# Nanobody mutations against a PqqD family protein

## What is the target, and how does the starting nanobody sit on it?

The target is a PqqD family protein from a Clostridiaceae bacterium; the sequence shown may be one domain of it. The binder is a nanobody, a single antibody domain.

Target sequence: MRVNQNFVLRKIRDAYIIVPLGEAIKKANGIMVLNETGAYIFEVLQEEKGFEELVSCIMREYEVPLEIAKSDASDFLEELKTFGILMEEE

Starting nanobody: EVQLQASGGGLVQAGGSLRLSCAASRSLTNYSILGWYRQAPGKQRELVASISKGDIMFYPDSVKGRFAISRDNAENTVYLQMNSLKPEDTAVYYCNTKDFRGNDFWGQGTQVTVSS

Computed backbone of the complex, before any changes:
Amino acid sequence: MRVNQNFVLRKIRDAYIIVPLGEAIKKANGIMVLNETGAYIFEVLQEEKGFEELVSCIMREYEVPLEIAKSDASDFLEELKTFGILMEEE
Amino acid sequence: EVQLQASGGGLVQAGGSLRLSCAASRSLTNYSILGWYRQAPGKQRELVASISKGDIMFYPDSVKGRFAISRDNAENTVYLQMNSLKPEDTAVYYCNTKDFRGNDFWGQGTQVTVSS
């Protein structure tokens, strides 16, 4: 799993904003804003990661139980897929 | 089924602020998207803010940087903070939620009027 290179993260003041690039600009009619946890996951996925590897990163960074980290990661990844931001592995 | 009740509208001068609230009759954690829409006279209803279960927020260009959506799952409430209000923000504002099957649930609207 990895973030599509047509999307980048920018921090503007206290907000984390996903900025579309290239062809993704044509579909943009607004801005997408992430919270701190979402921004962290987005940055981790700049490199190819498996689901278990991502969960381990979240547990280490936020010191949360396994089930919390799994649930949060799963929910966020599903949203990224829906918005076309996540590149899926075959 | 969830019941939604929007409130907090009113009359405000341009440059002012309002905070809208949407009380839900059930827990909001079982819904995929929570949103605020508005409809001005003679216009189609338009999205002004949304927040997904994964806390991805979206704002159209017309309100970006001025509006902020948030939720409080403990109170089953969704908020819309509106700052730097303009006369063109005058509309009836509705809250909405969508379940994981894509069914929409709408609240009653609250009138927001921005005078110059």

Residues are numbered sequentially along each chain. The structures and binding outcomes here are all computed; none has been measured.

The starting nanobody leans on its second binding loop, CDR2. There, Met57 and Tyr59 pair backbone to backbone with Val33 and Ile31 of a target strand, and Asp61, in the framework, does the same with target Asn29. Binder Ile56 packs against target Met32, Leu34, Phe76, Glu79 and Phe83, while binder Phe58 lies on Asn29, Gly30 and Ile31. Tyr59 also covers Ile31 and Val33, Lys64 rests on Ile31, Ser52 packs on Glu79, and Asp55 hydrogen-bonds to Asn35. The site thus combines an oily strand with helices that carry acidic residues: Asp72, Asp75 and Glu79.

This design is the first reference. Each mutant is compared with the current reference and replaces it only if predicted to bind better.

## 1. Arginine for Ser32, isoleucine for Phe58, arginine for Tyr59

Is binding to the target diminished in the mutant with all three changes?

Yes, it is predicted to be greatly diminished, and the reference stays. Ser32, in CDR1, has no steady target contact, but Phe58 and Tyr59 both pack on the strand. The model cannot place any of the three new residues with confidence. Putting a charged arginine where Tyr59 covers Ile31 and Val33 may be part of the problem, but the mutations came together and no single one can be blamed.

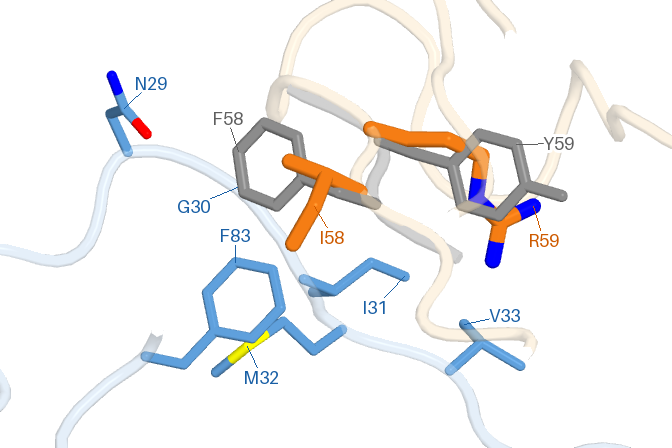
Isoleucine for Phe58 and arginine for Tyr59, laid onto the earlier design's pose, with old side chains in gray, new ones in orange and target Asn29, Gly30, Ile31, Met32, Val33 and Phe83 in blue. Each close-up shows one of several predicted models, with close polar atoms joined by dashes; the text follows the consensus of the predictions, so the two can differ.

## 2. Histidine for Tyr59

Statement: histidine in place of Tyr59 would impair recognition of the target. True?

True; recognition is predicted to be impaired. His59 keeps the backbone pairing with target Ile31 but loses the packing on Ile31 and Val33. Binder Phe58 and Lys64 also lose their packing on Ile31, although the Asp61 side chain gains a hydrogen bond to the backbone of Gly30. Histidine is smaller and more polar than tyrosine, which probably suits these oily residues less well. Tyr59 stays in the reference.

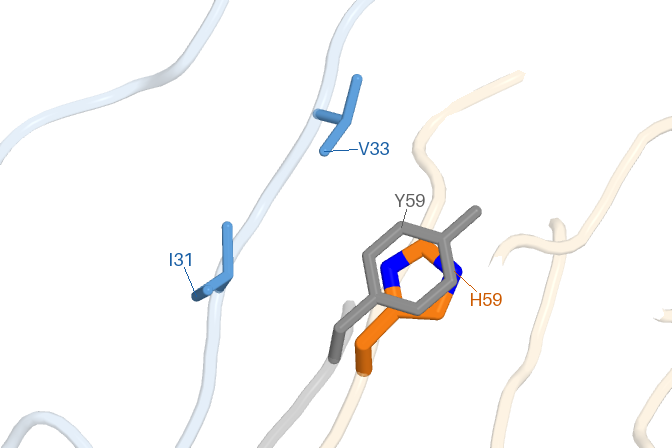
Histidine in place of Tyr59, beside target Ile31 and Val33.

## 3. Alanine for Tyr59

Is the mutant with alanine in place of Tyr59 predicted to strengthen or weaken binding to the target?

It is predicted to weaken it, and by a large margin, so the reference is unchanged. Tyr59 contributes both a backbone pairing with target Ile31 and a ring lying on Ile31 and Val33. The model gives no trustworthy placement for Ala59, so its contacts cannot be read. A likely reason for the loss is size: alanine has too little side chain to cover what the ring covered.

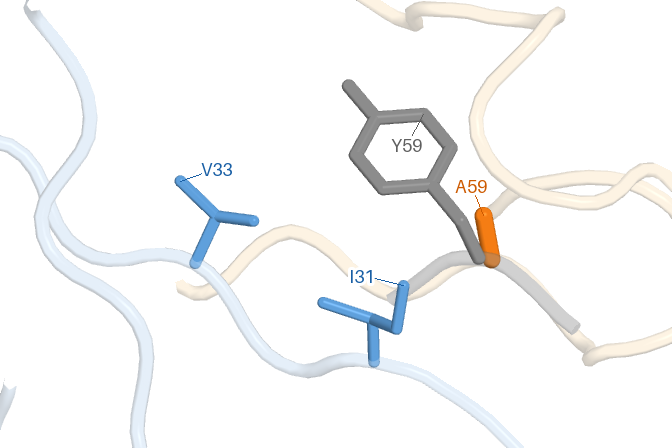
Alanine in place of Tyr59, beside target Ile31 and Val33.

## 4. Proline for Ile33, arginine for Gly54, tryptophan for Ile56

Does the mutant with these three changes retain, exceed or fall short of the binding of the reference?

It is predicted to exceed it, and it becomes the new reference. Gly54 hardly met the target; Arg54 forms a salt bridge with target Asp72, packs on it, and makes a hydrogen bond from its backbone to Asn35. Trp56 gives up Met32, Glu79 and Phe83 but packs on Leu34, Gly38, Ile41, Asp75 and Phe76, and hydrogen-bonds to Asn35. Binder Lys53 gains a salt bridge with Asp75, and Phe58 now reaches Phe83, while Asp55 loses its bond to Asn35. Residue 33, in CDR1, has no steady contact before or after.

Added positive charge near the acidic helix, and a larger aromatic surface, plausibly help. The mutations were made together, so their shares are unknown.

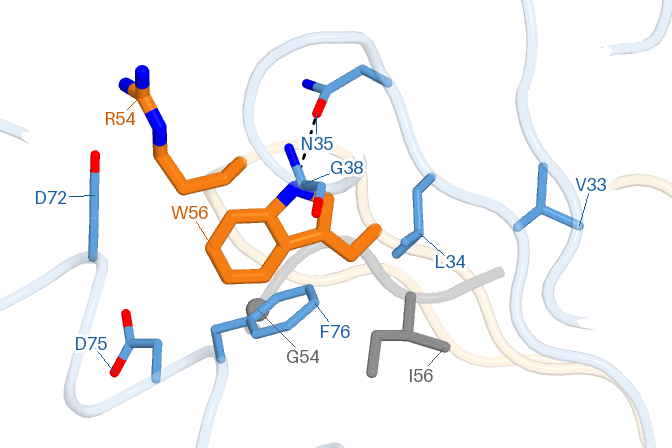
Tryptophan for Ile56 and arginine for Gly54, with target Val33, Leu34, Asn35, Gly38, Asp72, Asp75 and Phe76.

## 5. Tryptophan for Phe58

Should I prioritize tryptophan in place of Phe58 when choosing which binders to make?

Yes, on the prediction: binding is expected to rise, and the mutant becomes the reference. Phe58 packs on target Gly30, Ile31 and Phe83. Trp58 keeps all three and adds Asn29 and Met32. Its larger aromatic surface probably covers more of the strand while still meeting the helix at Phe83.

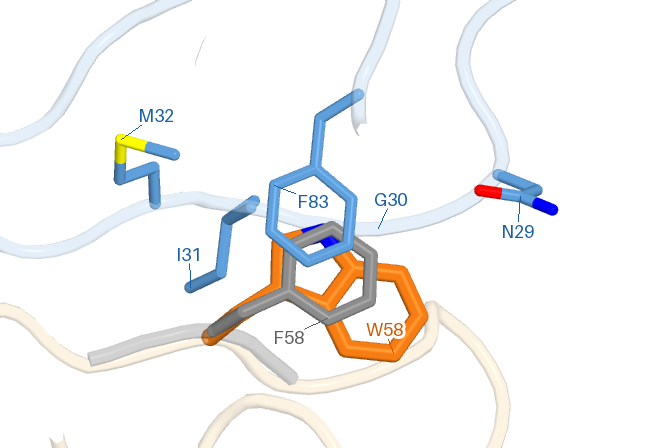
Tryptophan in place of Phe58, with target Asn29, Gly30, Ile31, Met32 and Phe83.

## 6. Methionine for Trp58

True or false: the mutant with methionine in place of Trp58 binds the target less tightly than the reference does.

True, by prediction, and the drop is large; Trp58 is kept. Met58 still packs on target Phe83 and picks up Glu79, but it leaves Asn29, Gly30, Ile31 and Met32. Asp61 also swaps its backbone pairing with Asn29 for a side-chain hydrogen bond to the backbone of Gly30. Methionine is oily but lacks an aromatic ring, and it seems unable to replace tryptophan's broad contact with the strand.

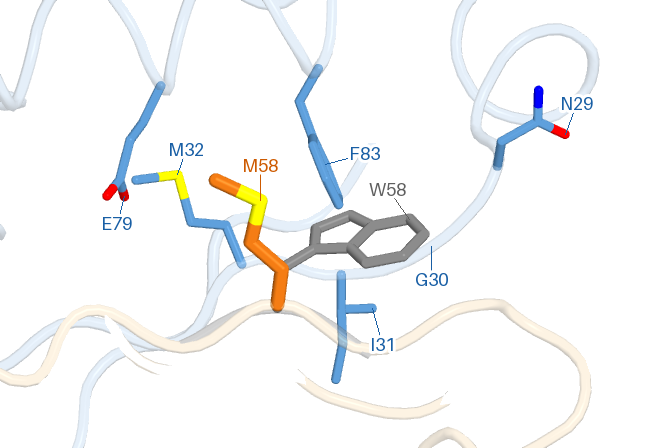
Methionine in place of Trp58, with target Asn29, Gly30, Ile31, Met32, Glu79 and Phe83.

## 7. Isoleucine for Trp58

Is binding to the target diminished in the mutant with isoleucine in place of Trp58?

Yes, greatly diminished according to the prediction, so the reference holds. Ile58 packs only on target Glu79 and Phe83, and the strand contacts of Trp58 are gone. Asp61 loses its backbone pairing with Asn29, though it now packs on Gly30 and hydrogen-bonds to that residue's backbone. Being oily is apparently not enough here; isoleucine is much smaller than tryptophan and has no ring.

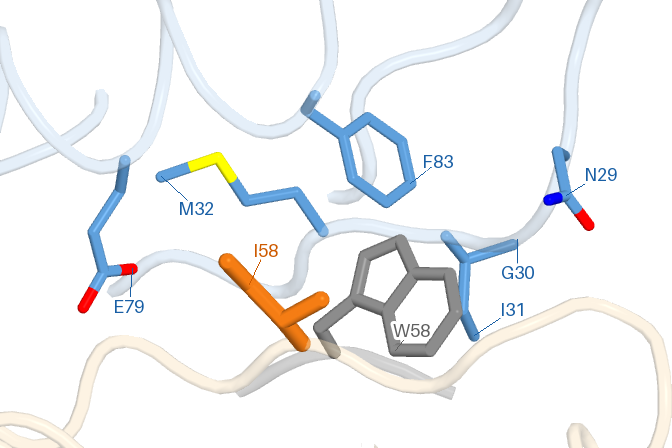
Isoleucine in place of Trp58, with target Asn29, Gly30, Ile31, Met32, Glu79 and Phe83.

## 8. Glycine for Ser52

Statement: glycine in place of Ser52 would impair recognition of the target. True?

True; the model expects recognition to be impaired, and Ser52 remains. Yet the residue itself explains little, since both serine and glycine only graze target Glu79. The visible change is next door, where binder Lys53 loses its salt bridge with Asp75. Glycine makes a loop more flexible, which might disturb that neighbor, but the contacts do not settle it.

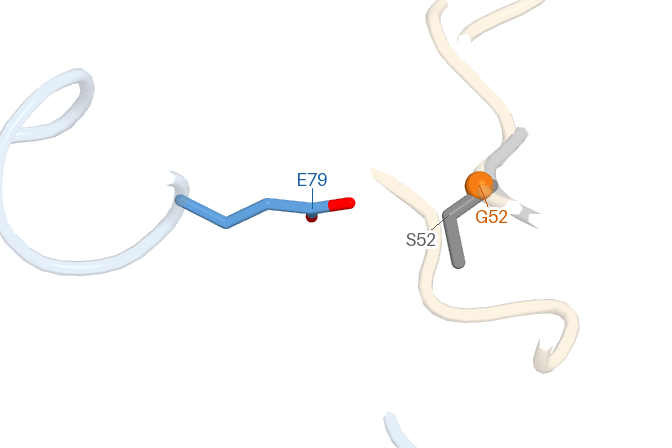
Glycine in place of Ser52, beside target Glu79.

## 9. Tyrosine for Trp56

Is the mutant with tyrosine in place of Trp56 predicted to strengthen or weaken binding to the target?

It is predicted to weaken it, so Trp56 stays. Tyr56 still packs on target Leu34, Gly38 and Phe76, and it adds packing on Asn35 and Glu79. It loses Ile41, Asp75 and the hydrogen bond to Asn35. Nearby, Ser52 gains packing on Glu79 and Arg54 on Asp75, but the Lys53 salt bridge with Asp75 disappears. Tyrosine is aromatic but smaller, which may be why it falls short of tryptophan.

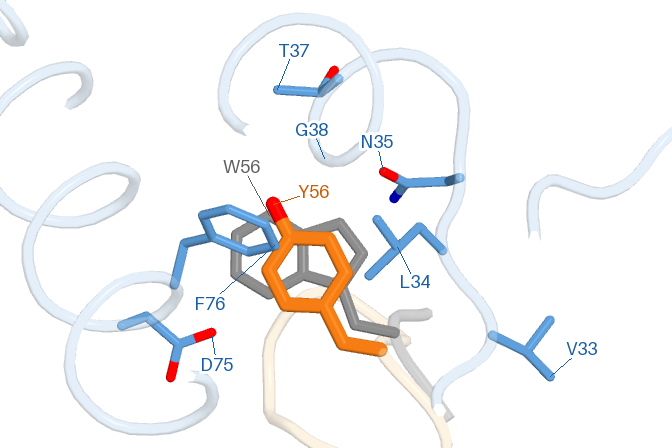
Tyrosine in place of Trp56, with target Val33, Leu34, Asn35, Thr37, Gly38, Asp75 and Phe76.

## 10. Histidine for Trp58

Does the mutant with histidine in place of Trp58 retain, exceed or fall short of the binding of the reference?

It is predicted to fall far short, and the reference is not replaced. His58 packs on target Phe83 and its side chain hydrogen-bonds to the backbone of Asn29, but the packing on Asn29, Gly30, Ile31 and Met32 is lost, as is Asp61's backbone pairing with Asn29. Histidine has a ring, but a small and polar one, and the new hydrogen bond does not appear to make up for the lost oily contact.

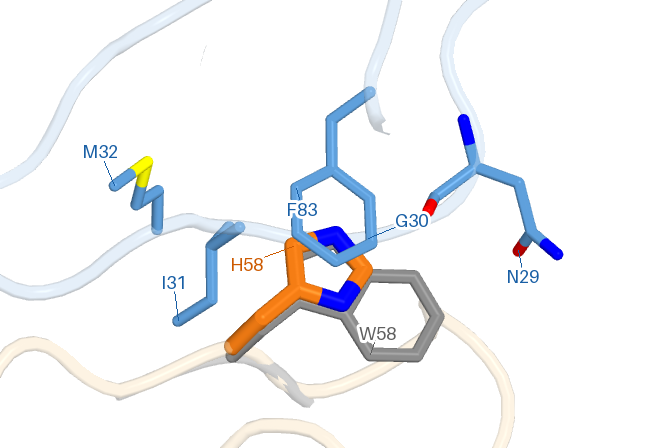
Histidine in place of Trp58, with target Asn29, Gly30, Ile31, Met32 and Phe83.

## 11. Asparagine for Trp58

Should I prioritize asparagine in place of Trp58 when choosing which binders to make?

No; binding is predicted to fall steeply, and Trp58 is retained. The reference tryptophan packs on target Asn29, Gly30, Ile31, Met32 and Phe83, whereas the model offers no reliable position for Asn58. Asparagine is small and polar, so it is probably a poor substitute on this largely oily patch.

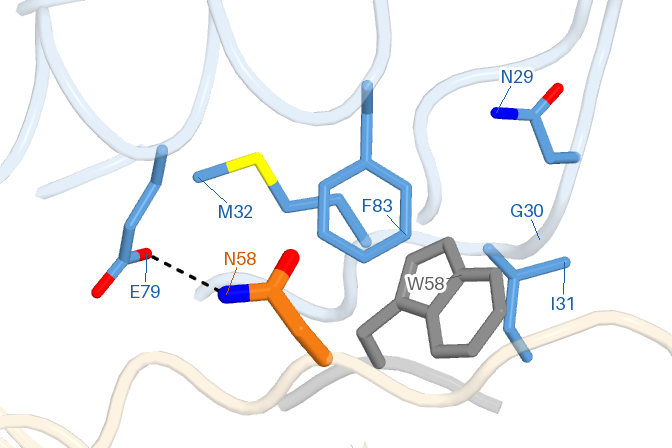
Asparagine in place of Trp58, with target Asn29, Gly30, Ile31, Met32, Glu79 and Phe83.

## 12. Glutamine for Tyr59

True or false: the mutant with glutamine in place of Tyr59 binds the target less tightly than the reference does.

True, as predicted, and Tyr59 is kept. Gln59 preserves the backbone pairing with target Ile31, but its side chain no longer packs on Ile31 or Val33. Glutamine has length without a ring, and its polar end is likely a weak match for two oily residues.

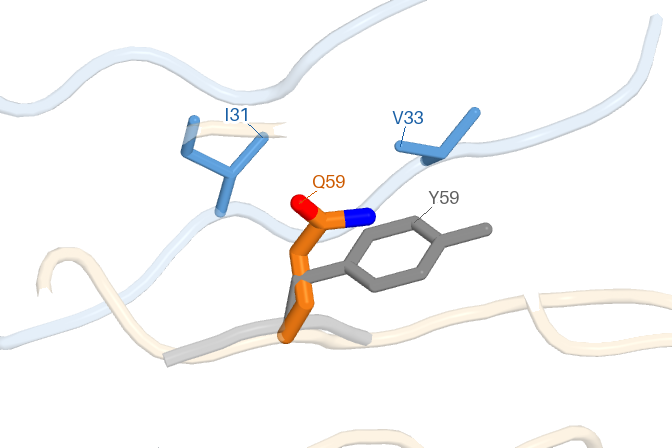
Glutamine in place of Tyr59, beside target Ile31 and Val33.

## 13. Tryptophan for Arg54

Is binding to the target diminished in the mutant with tryptophan in place of Arg54?

Yes, the prediction is a large loss, and Arg54 stays. In the reference, Arg54 packs on target Asp72 and forms a salt bridge with it, while its backbone hydrogen-bonds to Asn35. Trp54 has no dependable modelled position. Tryptophan carries no charge, so it cannot form a salt bridge with Asp72, and that probably contributes.

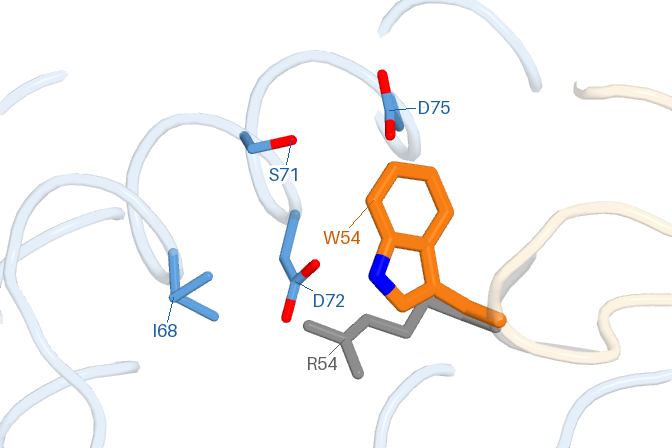
Tryptophan in place of Arg54, laid onto the earlier design's pose, with target Ile68, Ser71, Asp72 and Asp75.

## 14. Lysine for Arg54

Statement: lysine in place of Arg54 would impair recognition of the target. True?

Not true; predicted recognition stays about the same, and since it does not improve, the reference keeps Arg54. Lys54 retains the backbone hydrogen bond to target Asn35 and the salt bridge with Asp72. It adds a salt bridge with Asp75 but no longer packs on Asp72. Both side chains are long and positively charged, which is likely what matters beside these acidic residues.

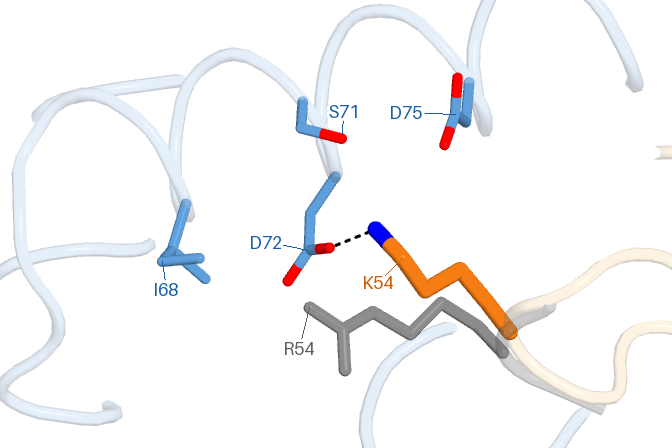
Lysine in place of Arg54, with target Ile68, Ser71, Asp72 and Asp75.

## 15. Threonine for Tyr59

Is the mutant with threonine in place of Tyr59 predicted to strengthen or weaken binding to the target?

It is predicted to weaken it; the reference is unchanged. Thr59 keeps the backbone pairing with target Ile31 but not the packing on Ile31 and Val33. Threonine is probably too small to cover them as tyrosine does.

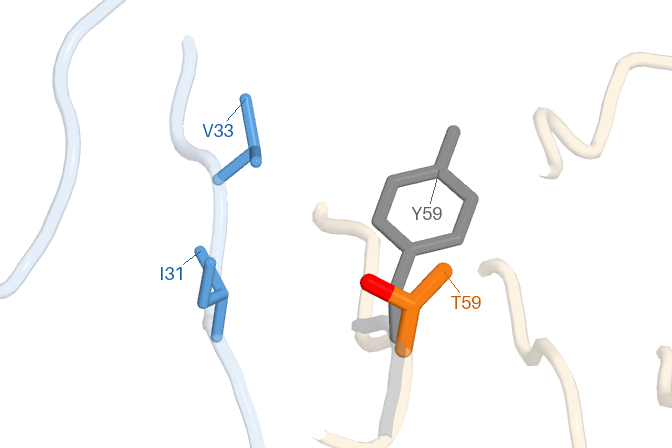
Threonine in place of Tyr59, beside target Ile31 and Val33.

## 16. Aspartate for Tyr59

Does the mutant with aspartate in place of Tyr59 retain, exceed or fall short of the binding of the reference?

It is predicted to fall far short, so Tyr59 remains. The backbone pairing with target Ile31 survives, but the packing on Ile31 and Val33 does not, and binder Lys64 loses its packing on Ile31 too. A negative charge is presumably unwelcome against these oily residues.

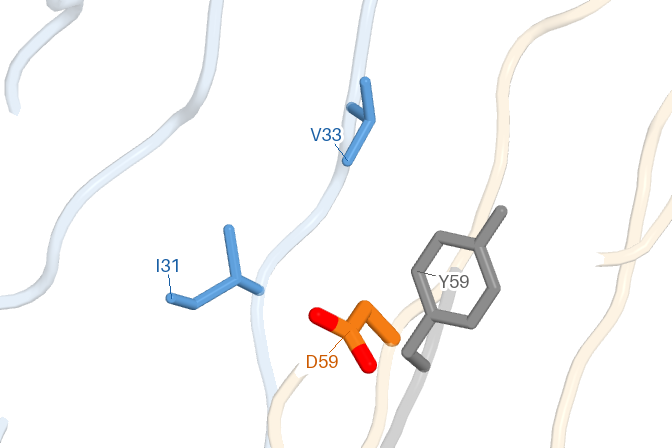
Aspartate in place of Tyr59, beside target Ile31 and Val33.

## 17. Threonine for Lys53, alanine for Arg54, phenylalanine for Tyr59

Should I prioritize this triple mutant when choosing which binders to make?

No; binding is predicted to fall sharply, and none of the three mutations is carried forward. Thr53 makes a hydrogen bond to target Asp75, but Lys53's salt bridge with Asp75 and hydrogen bond to Ser71 are lost. Ala54 keeps only the backbone hydrogen bond to Asn35, without the salt bridge to Asp72. Phe59 keeps every contact Tyr59 had. Losing two positive charges near acidic residues is a plausible cause, though the combination does not isolate any one change.

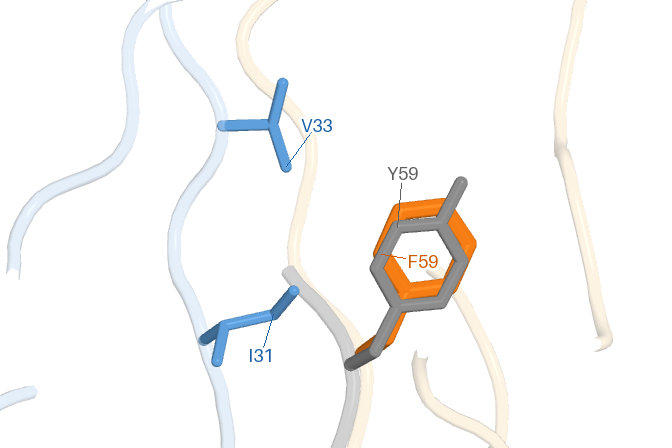
Phenylalanine in place of Tyr59, beside target Ile31 and Val33.

## 18. Asparagine for Trp56

True or false: the mutant with asparagine in place of Trp56 binds the target less tightly than the reference does.

True, with a large predicted loss; Trp56 stays. Asn56 still packs on target Leu34 and Phe76, and its side chain hydrogen-bonds to Glu79 and to the backbone of Asn35. Ser52 gains a hydrogen bond to Glu79 as well. But packing on Gly38, Ile41 and Asp75 is gone, and the added polar contacts seem not to repay the lost aromatic surface.

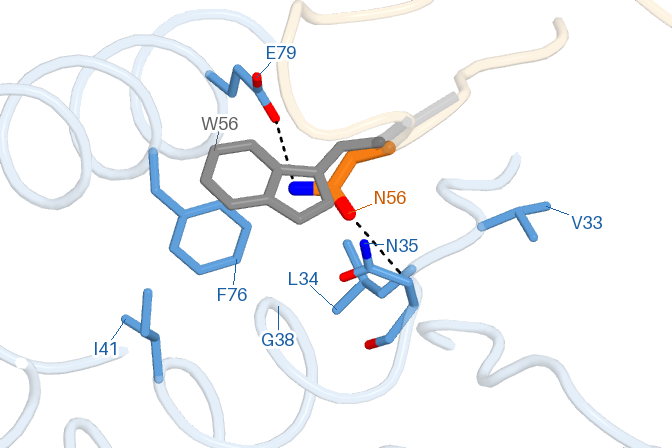
Asparagine in place of Trp56, with target Val33, Leu34, Asn35, Gly38, Ile41, Phe76 and Glu79.

## 19. Threonine for Ser52

Is binding to the target diminished in the mutant with threonine in place of Ser52?

No; it is predicted to be enhanced, and this mutant becomes the reference. Ser52 only grazes target Glu79, whereas Thr52 packs on it. Threonine is serine with one extra methyl group, and that small gain in bulk may be enough to fill out the contact.

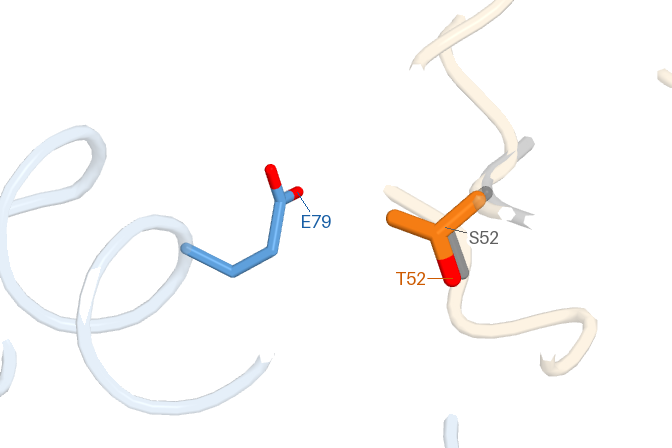
Threonine in place of Ser52, beside target Glu79.

## Which design is best overall?

The last reference is. It carries proline at 33, threonine at 52, arginine at 54 and tryptophan at 56 and 58, and it is predicted to bind far better than the starting nanobody.

Final nanobody: EVQLQASGGGLVQAGGSLRLSCAASRSLTNYSPLGWYRQAPGKQRELVASITKRDWMWYPDSVKGRFAISRDNAENTVYLQMNSLKPEDTAVYYCNTKDFRGNDFWGQGTQVTVSS

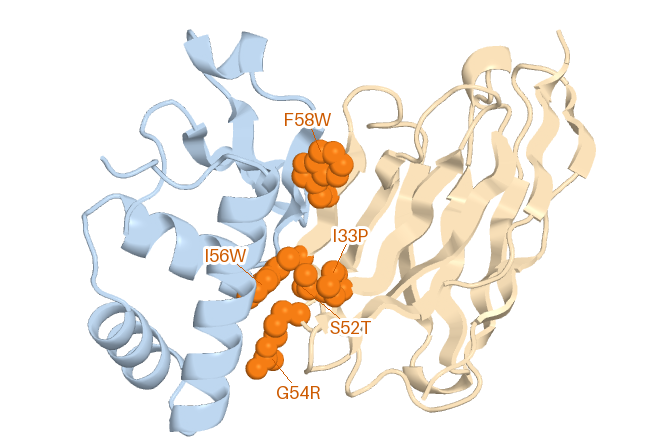
The whole final complex, with the target in pale blue, the binder in pale orange, and the side chains that differ from the start as orange spheres.

## What does this target want from a binder?

The predictions favor a CDR2 that pairs with the target strand and reaches the neighboring helices. Binder Met57, Tyr59 and Asp61 supply the backbone pairing, to Val33, Ile31 and Asn29.

Position 58 wants a large aromatic side chain. Tryptophan is predicted to beat phenylalanine, while methionine, isoleucine, histidine and asparagine all fall far behind tryptophan. Position 59 favors tyrosine over histidine, alanine, glutamine, threonine and aspartate; even where the backbone pairing survives, losing the ring's packing goes with weaker predicted binding. Phenylalanine keeps the contacts there, but it was only tried alongside other changes.

Position 56 also favors tryptophan, with tyrosine behind it and asparagine far behind. Its advantage over isoleucine is less certain, because that change came with two others. Position 54 suits a long, positive side chain facing Asp72: arginine and lysine are predicted to be about equal, and tryptophan is much worse. Lys53 may help through Asp75, though no mutant tests it alone. At position 52, threonine is favored over serine, and serine over glycine. The effect of proline at 33 remains unknown.

What to avoid, then, is a small or polar side chain at 56, 58 or 59, a negative charge at 59, and the loss of positive charge at 54. New hydrogen bonds at 56 or 58 did not offset lost aromatic packing in these predictions.